# Mutating a nanobody against a bacterial nucleotidyl transferase domain

The target is a bacterial polymerase nucleotidyl transferase domain-containing protein: MDKKEILEAISRQKLYLHEKYHVKNIGVFGSVARDEQTENSDVDVLVEFESPIGFFEFVRMEDFLSGILRKKVDLVSRKALKSAMKDDVLKETIYV

The starting binder is a 117-residue nanobody: QVQLVESGGGLVQSGDSLRLSCTASGRDSEPIVAGWYRQAPGKRRELVADIFGETDKSYADSVKGRFTISRDNTKDTVYLQMNSLKPEDTAVYYCNALYQKDLDWYWGKGTQVTVSS

Folding the sequences together gives this model.
């Protein structure tokens, strides 16, 4: 999958993600966002929730996204961005 | 093209049970996710239950312990067993499913469930 296909695949799931997982915003960052991905690259996904979800729900969402993309997804909550990387991640994130 | 058809809706009394069925036609593969939603008059559509893969089931708090989702891949059918029905369960019930083939959601037309007191 290229960047456009990844973004479209996630976009088609937005209603489900909102209704089941309370997703407010979701996007892609990292190598996919920069068009630098390889066949074996993980897909870095940034998510923001309207309300808190539990740890098991977060893992299920990551597994769901990995399943639809047929790639390993590294799911990151915006709230958990506490490092010096926060500004760079937010600037490069492509929201669906 | 996948088409989903619901059946099993109707008018019942409080405390009764109903079993909804959602049968897929035109299928090339098993769905990644299948689920049941409901919409009462004047309310938003809400997720009632879904099943991810074969065994990962999830339920709305309002139906936990009363409703059970299941799937039978030999019949391409997803079920919602609804026990101890209440008037507040009155709604149009819709099934949907996500297929790997096109990463798209398919919806049934819905089936009316009416629970009288």
């Amino acid at each position: 999958m290229d960047k456009k296909e990844i973004l479209e695949a996630i976009s088609r799931q937005k209603l489900y993600l909102h209704e089941k997982y309370h997703v407010k915003n979701i996007g892609v960052f990292g190598s996919v966002a920069r068009d630098e991905q390889t066949e074996n690259s993980d897909v870095d996904v940034l998510v923001e929730f309207e309300s808190p979800i539990g740890f098991f729900e977060f893992v299920r969402m990551e597994d769901f996204l990995s399943g639809i993309l047929r790639k390993k997804v590294d799911l990151v909550s915006r709230k958990a961005l506490k490092s010096a990387m926060k500004d760079d991640v937010l600037k490069e994130t492509i929201y669906v | 093209q996948v088409q989903l058809v619901e059946s099993g809706g109707g008018l019942v009394q409080s405390g009764d049970s109903l079993r909804l069925s959602c049968t897929a036609s035109g299928r090339d593969s098993e769905p990644i996710v299948a689920g049941w939603y409901r919409q009462a008059p004047g309310k938003r559509r809400e997720l009632v239950a879904d099943i991810f893969g074969e065994t990962d089931k999830s339920y709305a708090d309002s139906v936990k312990g009363r409703f059970t989702i299941s799937r039978d891949n030999t019949k391409d059918t997803v079920y919602l067993q609804m026990n101890s029905l209440k008037p507040e369960d009155t709604a149009v019930y819709y099934c949907n499913a996500l297929y790997q083939k096109d990463l798209d959601w398919y919806w049934g037309k819905g089936t009316q469930v009416t629970v009288s007191s």

The site is mostly helical. The target offers hydrophobic surface at Y16, F64 and I68, a hydrogen-bonding side chain at Q13, and positive charges at R12, K20, R60 and R70. Numbering runs sequentially along each chain, without an antibody scheme.

All structures and binding outcomes here are computed estimates, and none has been measured. Each step is compared with the working design, the best so far.

## Step 1: D50A+F52L+L103S

In CDR2, D50 bonds to target Y16 and K20, and F52 lies against target D63 and F64. In CDR3, L103 meets target A9 and I68. If the working design acquires D50A+F52L+L103S, which way does binding move?

Prediction: Sharply downward. The variant cannot be placed reliably on the target. Losing a salt bridge and hydrophobic bulk together may explain this.

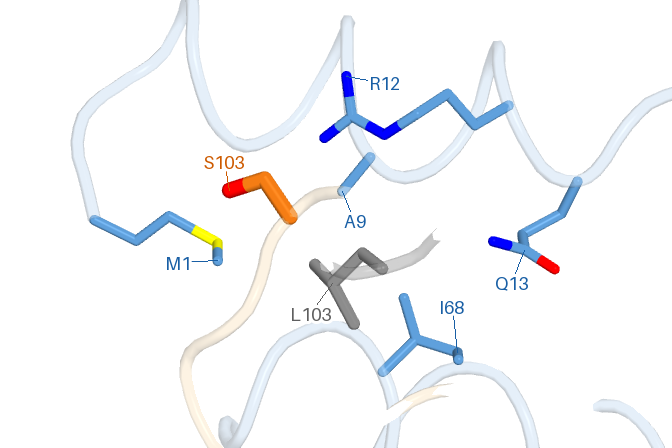
L103S near target M1, A9, R12, Q13 and I68, with the old side chain gray, the new one orange and target residues blue. These views use one predicted model apiece and draw its polar contacts as dashes; only those that persist from model to model count as bonds in the text.

## Step 2: L103V+W105F

The binder's L103 backbone and W105 both hydrogen-bond to target Q13, and W105 rests on target Y16. Is binding worse or better with L103V+W105F?

Prediction: Far worse, with no dependable bound structure. Phenylalanine lacks tryptophan's hydrogen-bond donor and valine has less reach than leucine, so either could contribute.

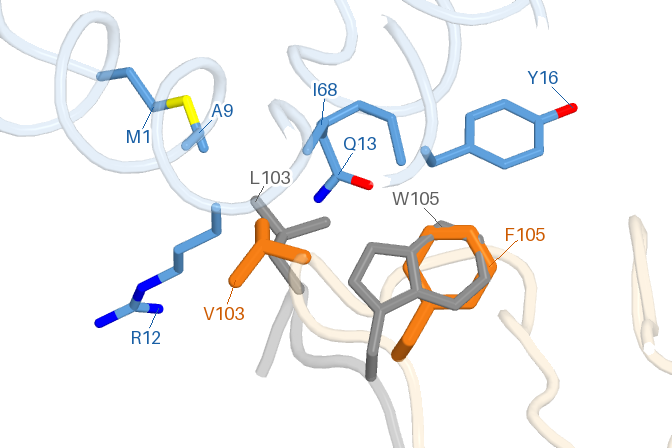
L103V+W105F near target Q13, Y16 and I68.

## Step 3: D50E+L98F+L103V

Binder D50 pairs with target K20, while CDR3's L98 contacts target Q13 and F64, and L103 covers target I68. If you are considering ordering D50E+L98F+L103V, should you expect better or worse binding?

Prediction: Much worse. No clear binding mode emerges. Each mutation keeps its residue's broad chemistry, which suggests that size and shape matter too.

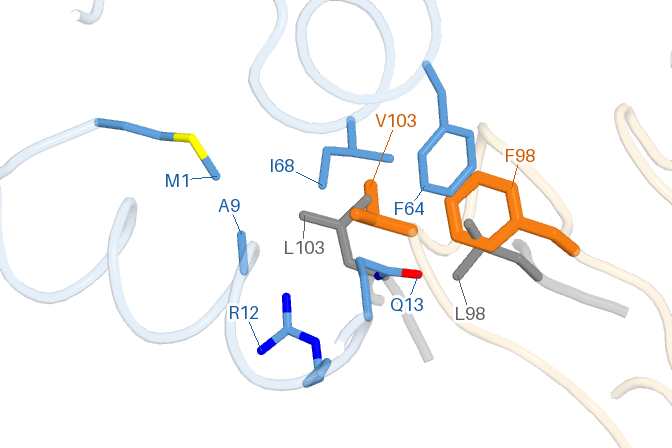
L98F+L103V near target Q13, F64 and I68.

## Step 4: S58I+L98A+L103I

CDR2's S58 grazes target K20, while binder L98 and L103 meet target F64 and I68, respectively. How does affinity change with S58I+L98A+L103I?

Prediction: It falls steeply, and the binder's placement becomes uncertain. Alanine may leave a gap over target F64, though its effect is not isolated.

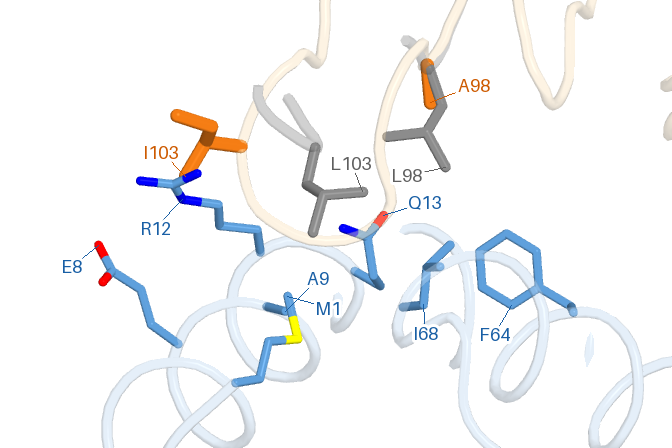
L98A+L103I overlaid on the earlier design's pose, near target Q13, F64 and I68.

## Step 5: I32Y+D50Q

CDR1's I32 only brushes target I68, whereas binder D50 forms a salt bridge with target K20. Does I32Y+D50Q make the binder less sticky?

Prediction: Yes, far less sticky. There is no trustworthy complex to inspect, but neutral glutamine cannot keep the salt bridge, a plausible cost.

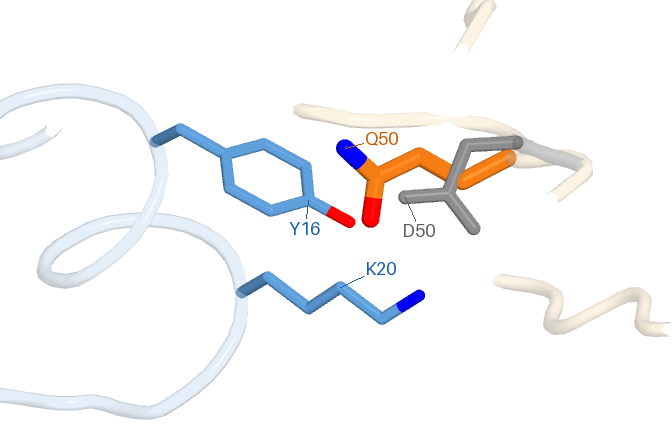
D50Q overlaid on the earlier design's pose, near target Y16 and K20.

## Step 6: L103E+W105L

Binder L103 lies against target A9 and I68, and W105 engages target Q13 and Y16. Supposing the working design gains L103E+W105L, where does binding go?

Prediction: A long way down, with no settled pose. Leucine offers neither tryptophan's broad ring nor its side-chain hydrogen bond, and glutamate may add a penalty.

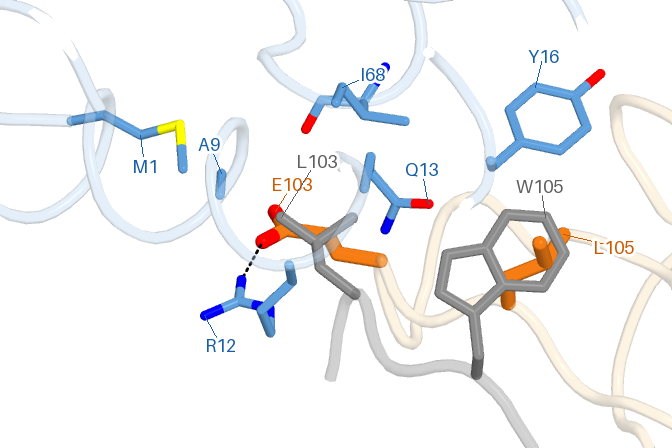
L103E+W105L near target Q13, Y16 and I68.

## Step 7: L103K

Binder L103 touches target A9 and I68, and its backbone bonds to target Q13. Is binding worse or better with L103K alone?

Prediction: Better, and L103K enters the working design. Lysine keeps the target Q13 and I68 contacts, reaches M1 and hydrogen-bonds to the I68 backbone. Its long carbon stem probably stands in for leucine while its tip adds a polar contact. Framework Y37 and L47 gain contacts with target L15 and E19, respectively, as binder V33 and F52 ease off target F64.

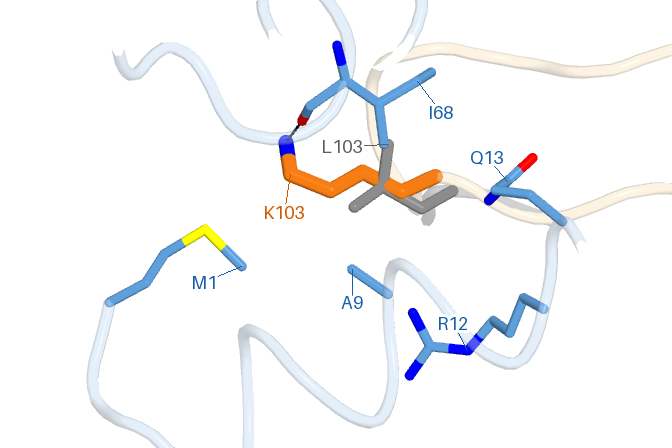
L103K near target M1, Q13 and I68.

## Step 8: P31I+K103L+D104L

CDR1's P31 has no lasting target contact. Binder K103 bonds to the target I68 backbone, and D104 pairs with target R12. Would an order of P31I+K103L+D104L bring you a better or worse binder?

Prediction: A worse one. Binder I31 stays unengaged, L103 loses the bond to target I68, and L104 merely skims target R12. Giving up these polar links probably outweighs the contacts gained elsewhere.

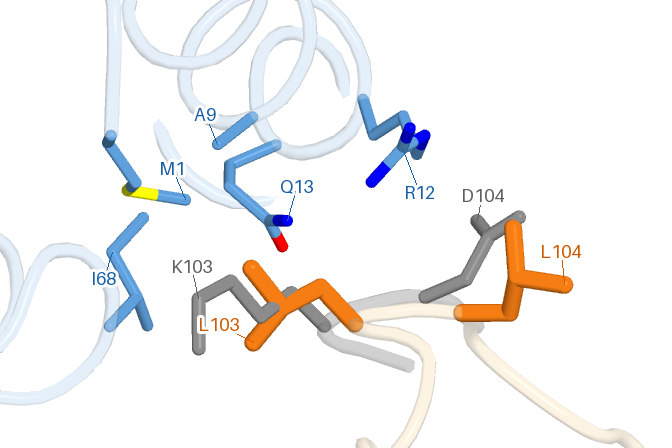
K103L+D104L near target R12, Q13 and I68.

## Step 9: D50I+L98S+D104K

Binder D50 and D104 pair with target K20 and R12, and L98 now spans target F64 and I68. What happens to affinity with D50I+L98S+D104K?

Prediction: It drops heavily, leaving no reliable complex. Removing both acids and shrinking a hydrophobic residue probably suits this basic, partly oily site poorly.

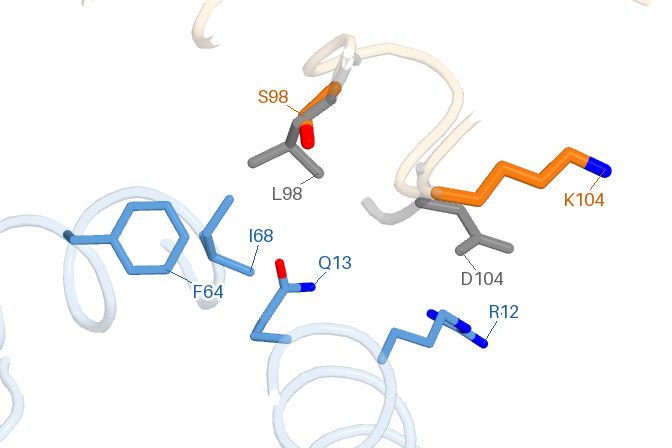
L98S+D104K overlaid on the earlier design's pose, near target R12, F64 and I68.

## Step 10: F52Y+Q100G

Binder F52 now just grazes target F64. CDR3's Q100 bonds to the target G67 backbone and leans on R70. Does F52Y+Q100G leave the binder less sticky?

Prediction: Yes, less sticky. Y52 only brushes target Y16 and F64, G100 makes no steady contact, and binder K103 trades its bond to target Q13 for one to G67. Losing the glutamine side chain is a likely cause, though it is not tested alone.

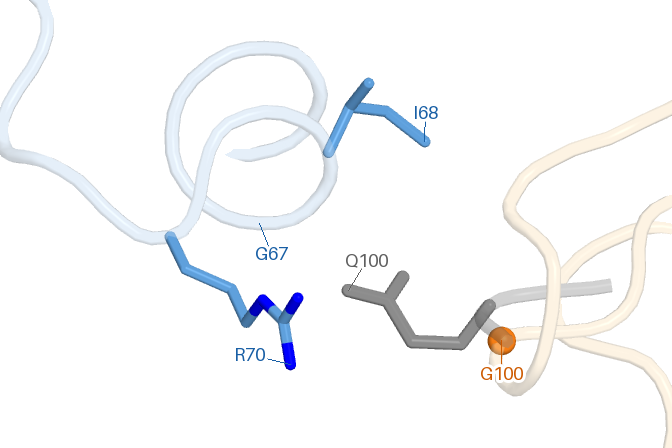
Q100G near target G67, I68 and R70.

## Step 11: D102T

CDR3's D102 lightly touches target R12. If the working design takes on D102T, which way does binding shift?

Prediction: Downward. Threonine touches target R12 just as lightly, so the contacts do not explain the loss.

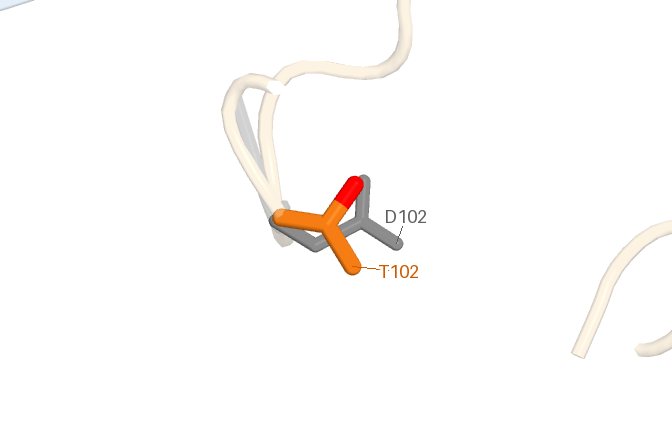
D102T, with no target residue close enough to draw.

## Step 12: D56N+L98I+D104L

CDR2's D56 and CDR3's D104 form salt bridges with target R60 and R12, while binder L98 covers target F64 and I68. Is binding worse or better with D56N+L98I+D104L?

Prediction: Far worse, without a credible bound arrangement. Neither salt bridge can survive, and isoleucine's different branching may also fit poorly.

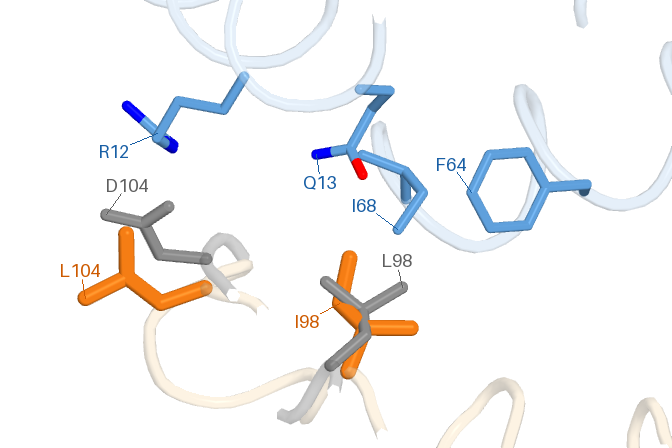
L98I+D104L near target R12, F64 and I68.

## Step 13: I32W+F52Y+K103L

Binder I32 and F52 scarcely reach target I68 and F64, while K103 contacts target M1, Q13 and I68. Before ordering I32W+F52Y+K103L, would you bet on better or worse binding?

Prediction: Better, and all three mutations carry forward. W32 spreads over target F64, G67 and I68. Y52 hydrogen-bonds to target D63 and rests on F64, while L103 keeps only target I68. The broad tryptophan ring plausibly suits the flat surface around a glycine. F52Y and K103L each appear earlier in losing combinations, which points toward W32 without isolating it. Binder D104 also loosens from target R12.

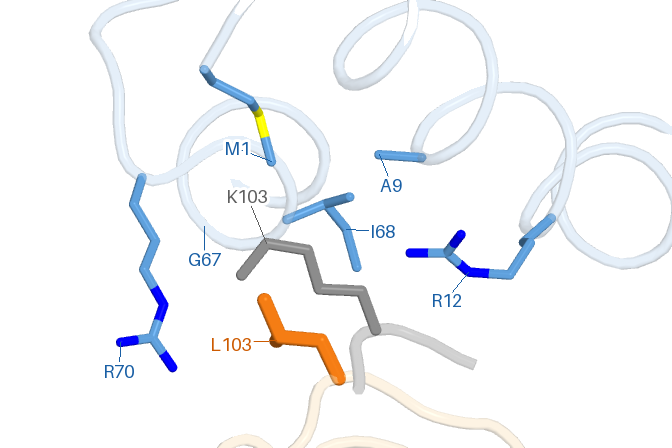
K103L near target M1, G67, I68 and R70.

## Step 14: D56R

Binder D56 sits against target R60 in a salt bridge. Is the binder less sticky with D56R?

Prediction: Yes, much less, and its position cannot be pinned down. Replacing attraction to target R60 with repulsion is the likely reason, perhaps compounded by arginine's bulk.

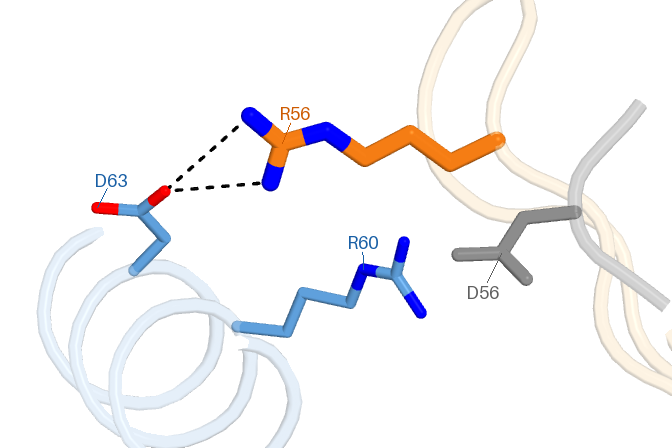
D56R near target R60 and D63.

## Step 15: S58G+D104L

Binder S58 and D104 now make only glancing contact with target K20 and R12, respectively. Were the working design to acquire S58G+D104L, where would binding move?

Prediction: Upward, and both mutations are kept. G58 still grazes target K20 and L104 has no stable contact, so the contacts leave the gain unexplained. D104L may cost less than in steps 8 and 12 because its salt bridge is already gone.

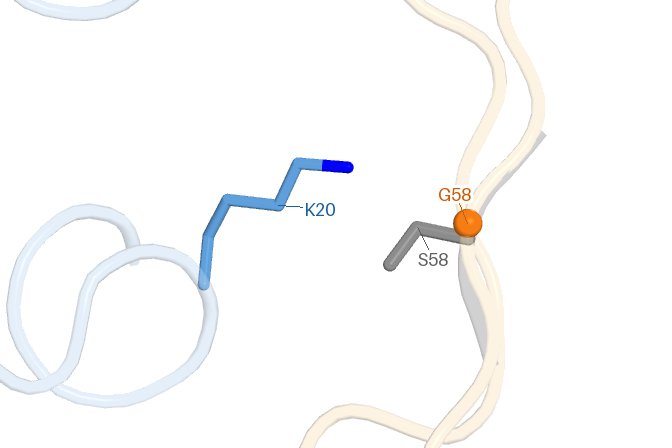
S58G near target K20.

## Step 16: V33A

CDR1's V33 nestles against target Y16. Does V33A make binding worse or better?

Prediction: Far worse. Alanine holds no steady target contact, suggesting that valine's two methyl groups fill an important space beside the tyrosine ring.

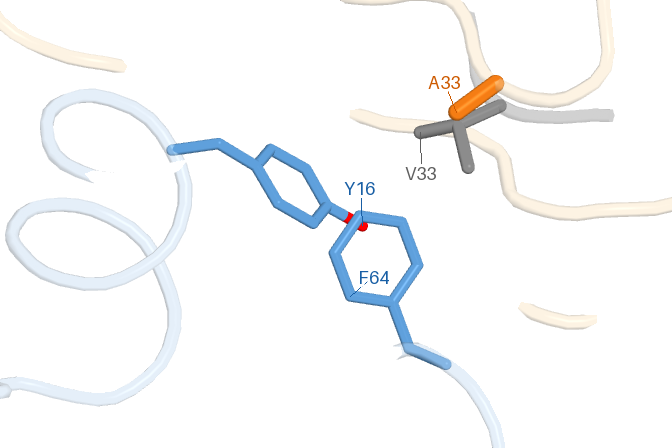
V33A near target Y16 and F64.

## Step 17: D50N+L98F+W105Y

Binder D50 bonds to target Y16 and K20, L98 meets target F64, and W105 engages target Q13 and Y16. If you order D50N+L98F+W105Y, is it likely to bind better or worse?

Prediction: Much worse, with no convincing placement. Asparagine keeps aspartate's shape but loses its charge, and either new aromatic ring may fit badly.

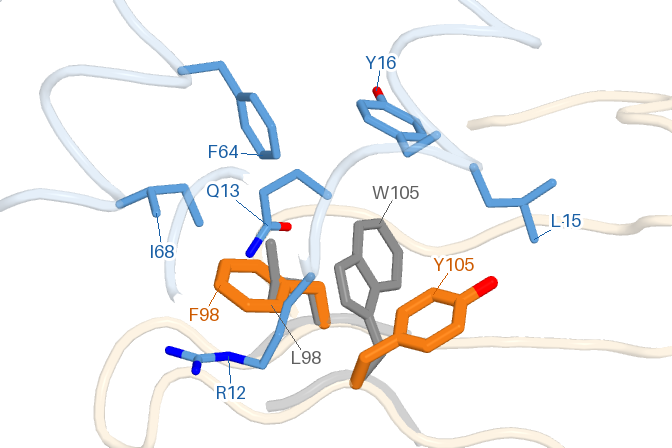
L98F+W105Y overlaid on the earlier design's pose, near target Q13, Y16 and F64.

## Step 18: D50E+Y52L

Binder D50 holds target Y16 and K20, and Y52 now lies against target R60 and F64. How does affinity respond to D50E+Y52L?

Prediction: It falls sharply. E50 keeps both the hydrogen bond and the salt bridge, but L52 leaves target R60 and F64, and binder D56 fits less closely against R60. Losing the ring is a plausible cause, although glutamate's extra length could also displace the loop.

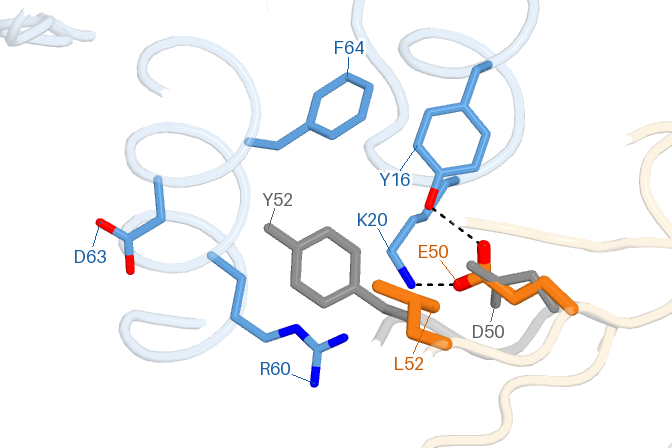
D50E+Y52L near target Y16, K20, R60 and F64.

## Step 19: Y52T+L98F

Binder Y52 and L98 both touch target F64, and Y52 also meets target R60. Does Y52T+L98F make the binder less sticky?

Prediction: Yes, far less. F98 reaches target Q13, F64 and I68, but T52 only skims target Y16. Binder W32 loses target I68, and D50 loses its bond to target Y16. Threonine probably leaves a gap, while phenylalanine may crowd W32 aside.

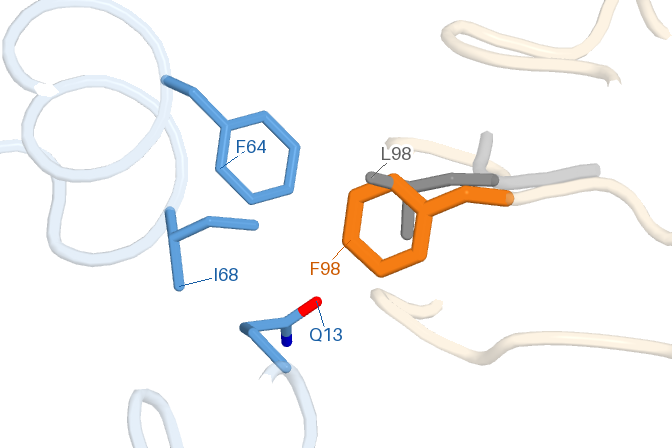
L98F near target Q13, F64 and I68.

## The resulting design

The best design comes from step 15 and carries I32W+F52Y+S58G+D104L relative to the start. It has a confidently modelled interface and is predicted to bind far better than the starting nanobody.

Its sequence is: QVQLVESGGGLVQSGDSLRLSCTASGRDSEPWVAGWYRQAPGKRRELVADIYGETDKGYADSVKGRFTISRDNTKDTVYLQMNSLKPEDTAVYYCNALYQKDLLWYWGKGTQVTVSS

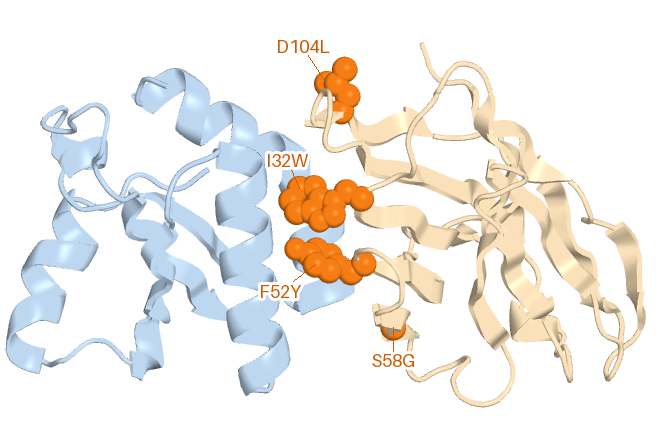
The whole complex, with the target pale blue, the binder pale orange and side chains that differ from the start as orange spheres.

## What this target wants from a binder

The predictions favor hydrophobic cover over target F64 and I68, supplied by aromatic W32 and Y52 alongside L98 and L103. Lysine also serves at binder position 103, where it beats leucine in the starting background. Around target Y16, they favor binder V33 and W105, the latter also hydrogen-bonding to target Q13.

They also favor aspartates at binder positions 50 and 56, facing target K20 and R60. Binder Q100 bonds to target R70 through a backbone contact, and framework Y37, L47 and W107 extend the interface over target L15, E19 and K20. Binder G58 and L104 are favored as a pair, for no evident structural reason.

The clearest things to avoid, each tested alone, are V33A, D56R and, less severely, D102T. Replacing binder D50, L98, Q100 or W105, or removing the ring at 52, also accompanies weaker predicted binding, but these changes occur only in combinations, so their individual costs remain uncertain.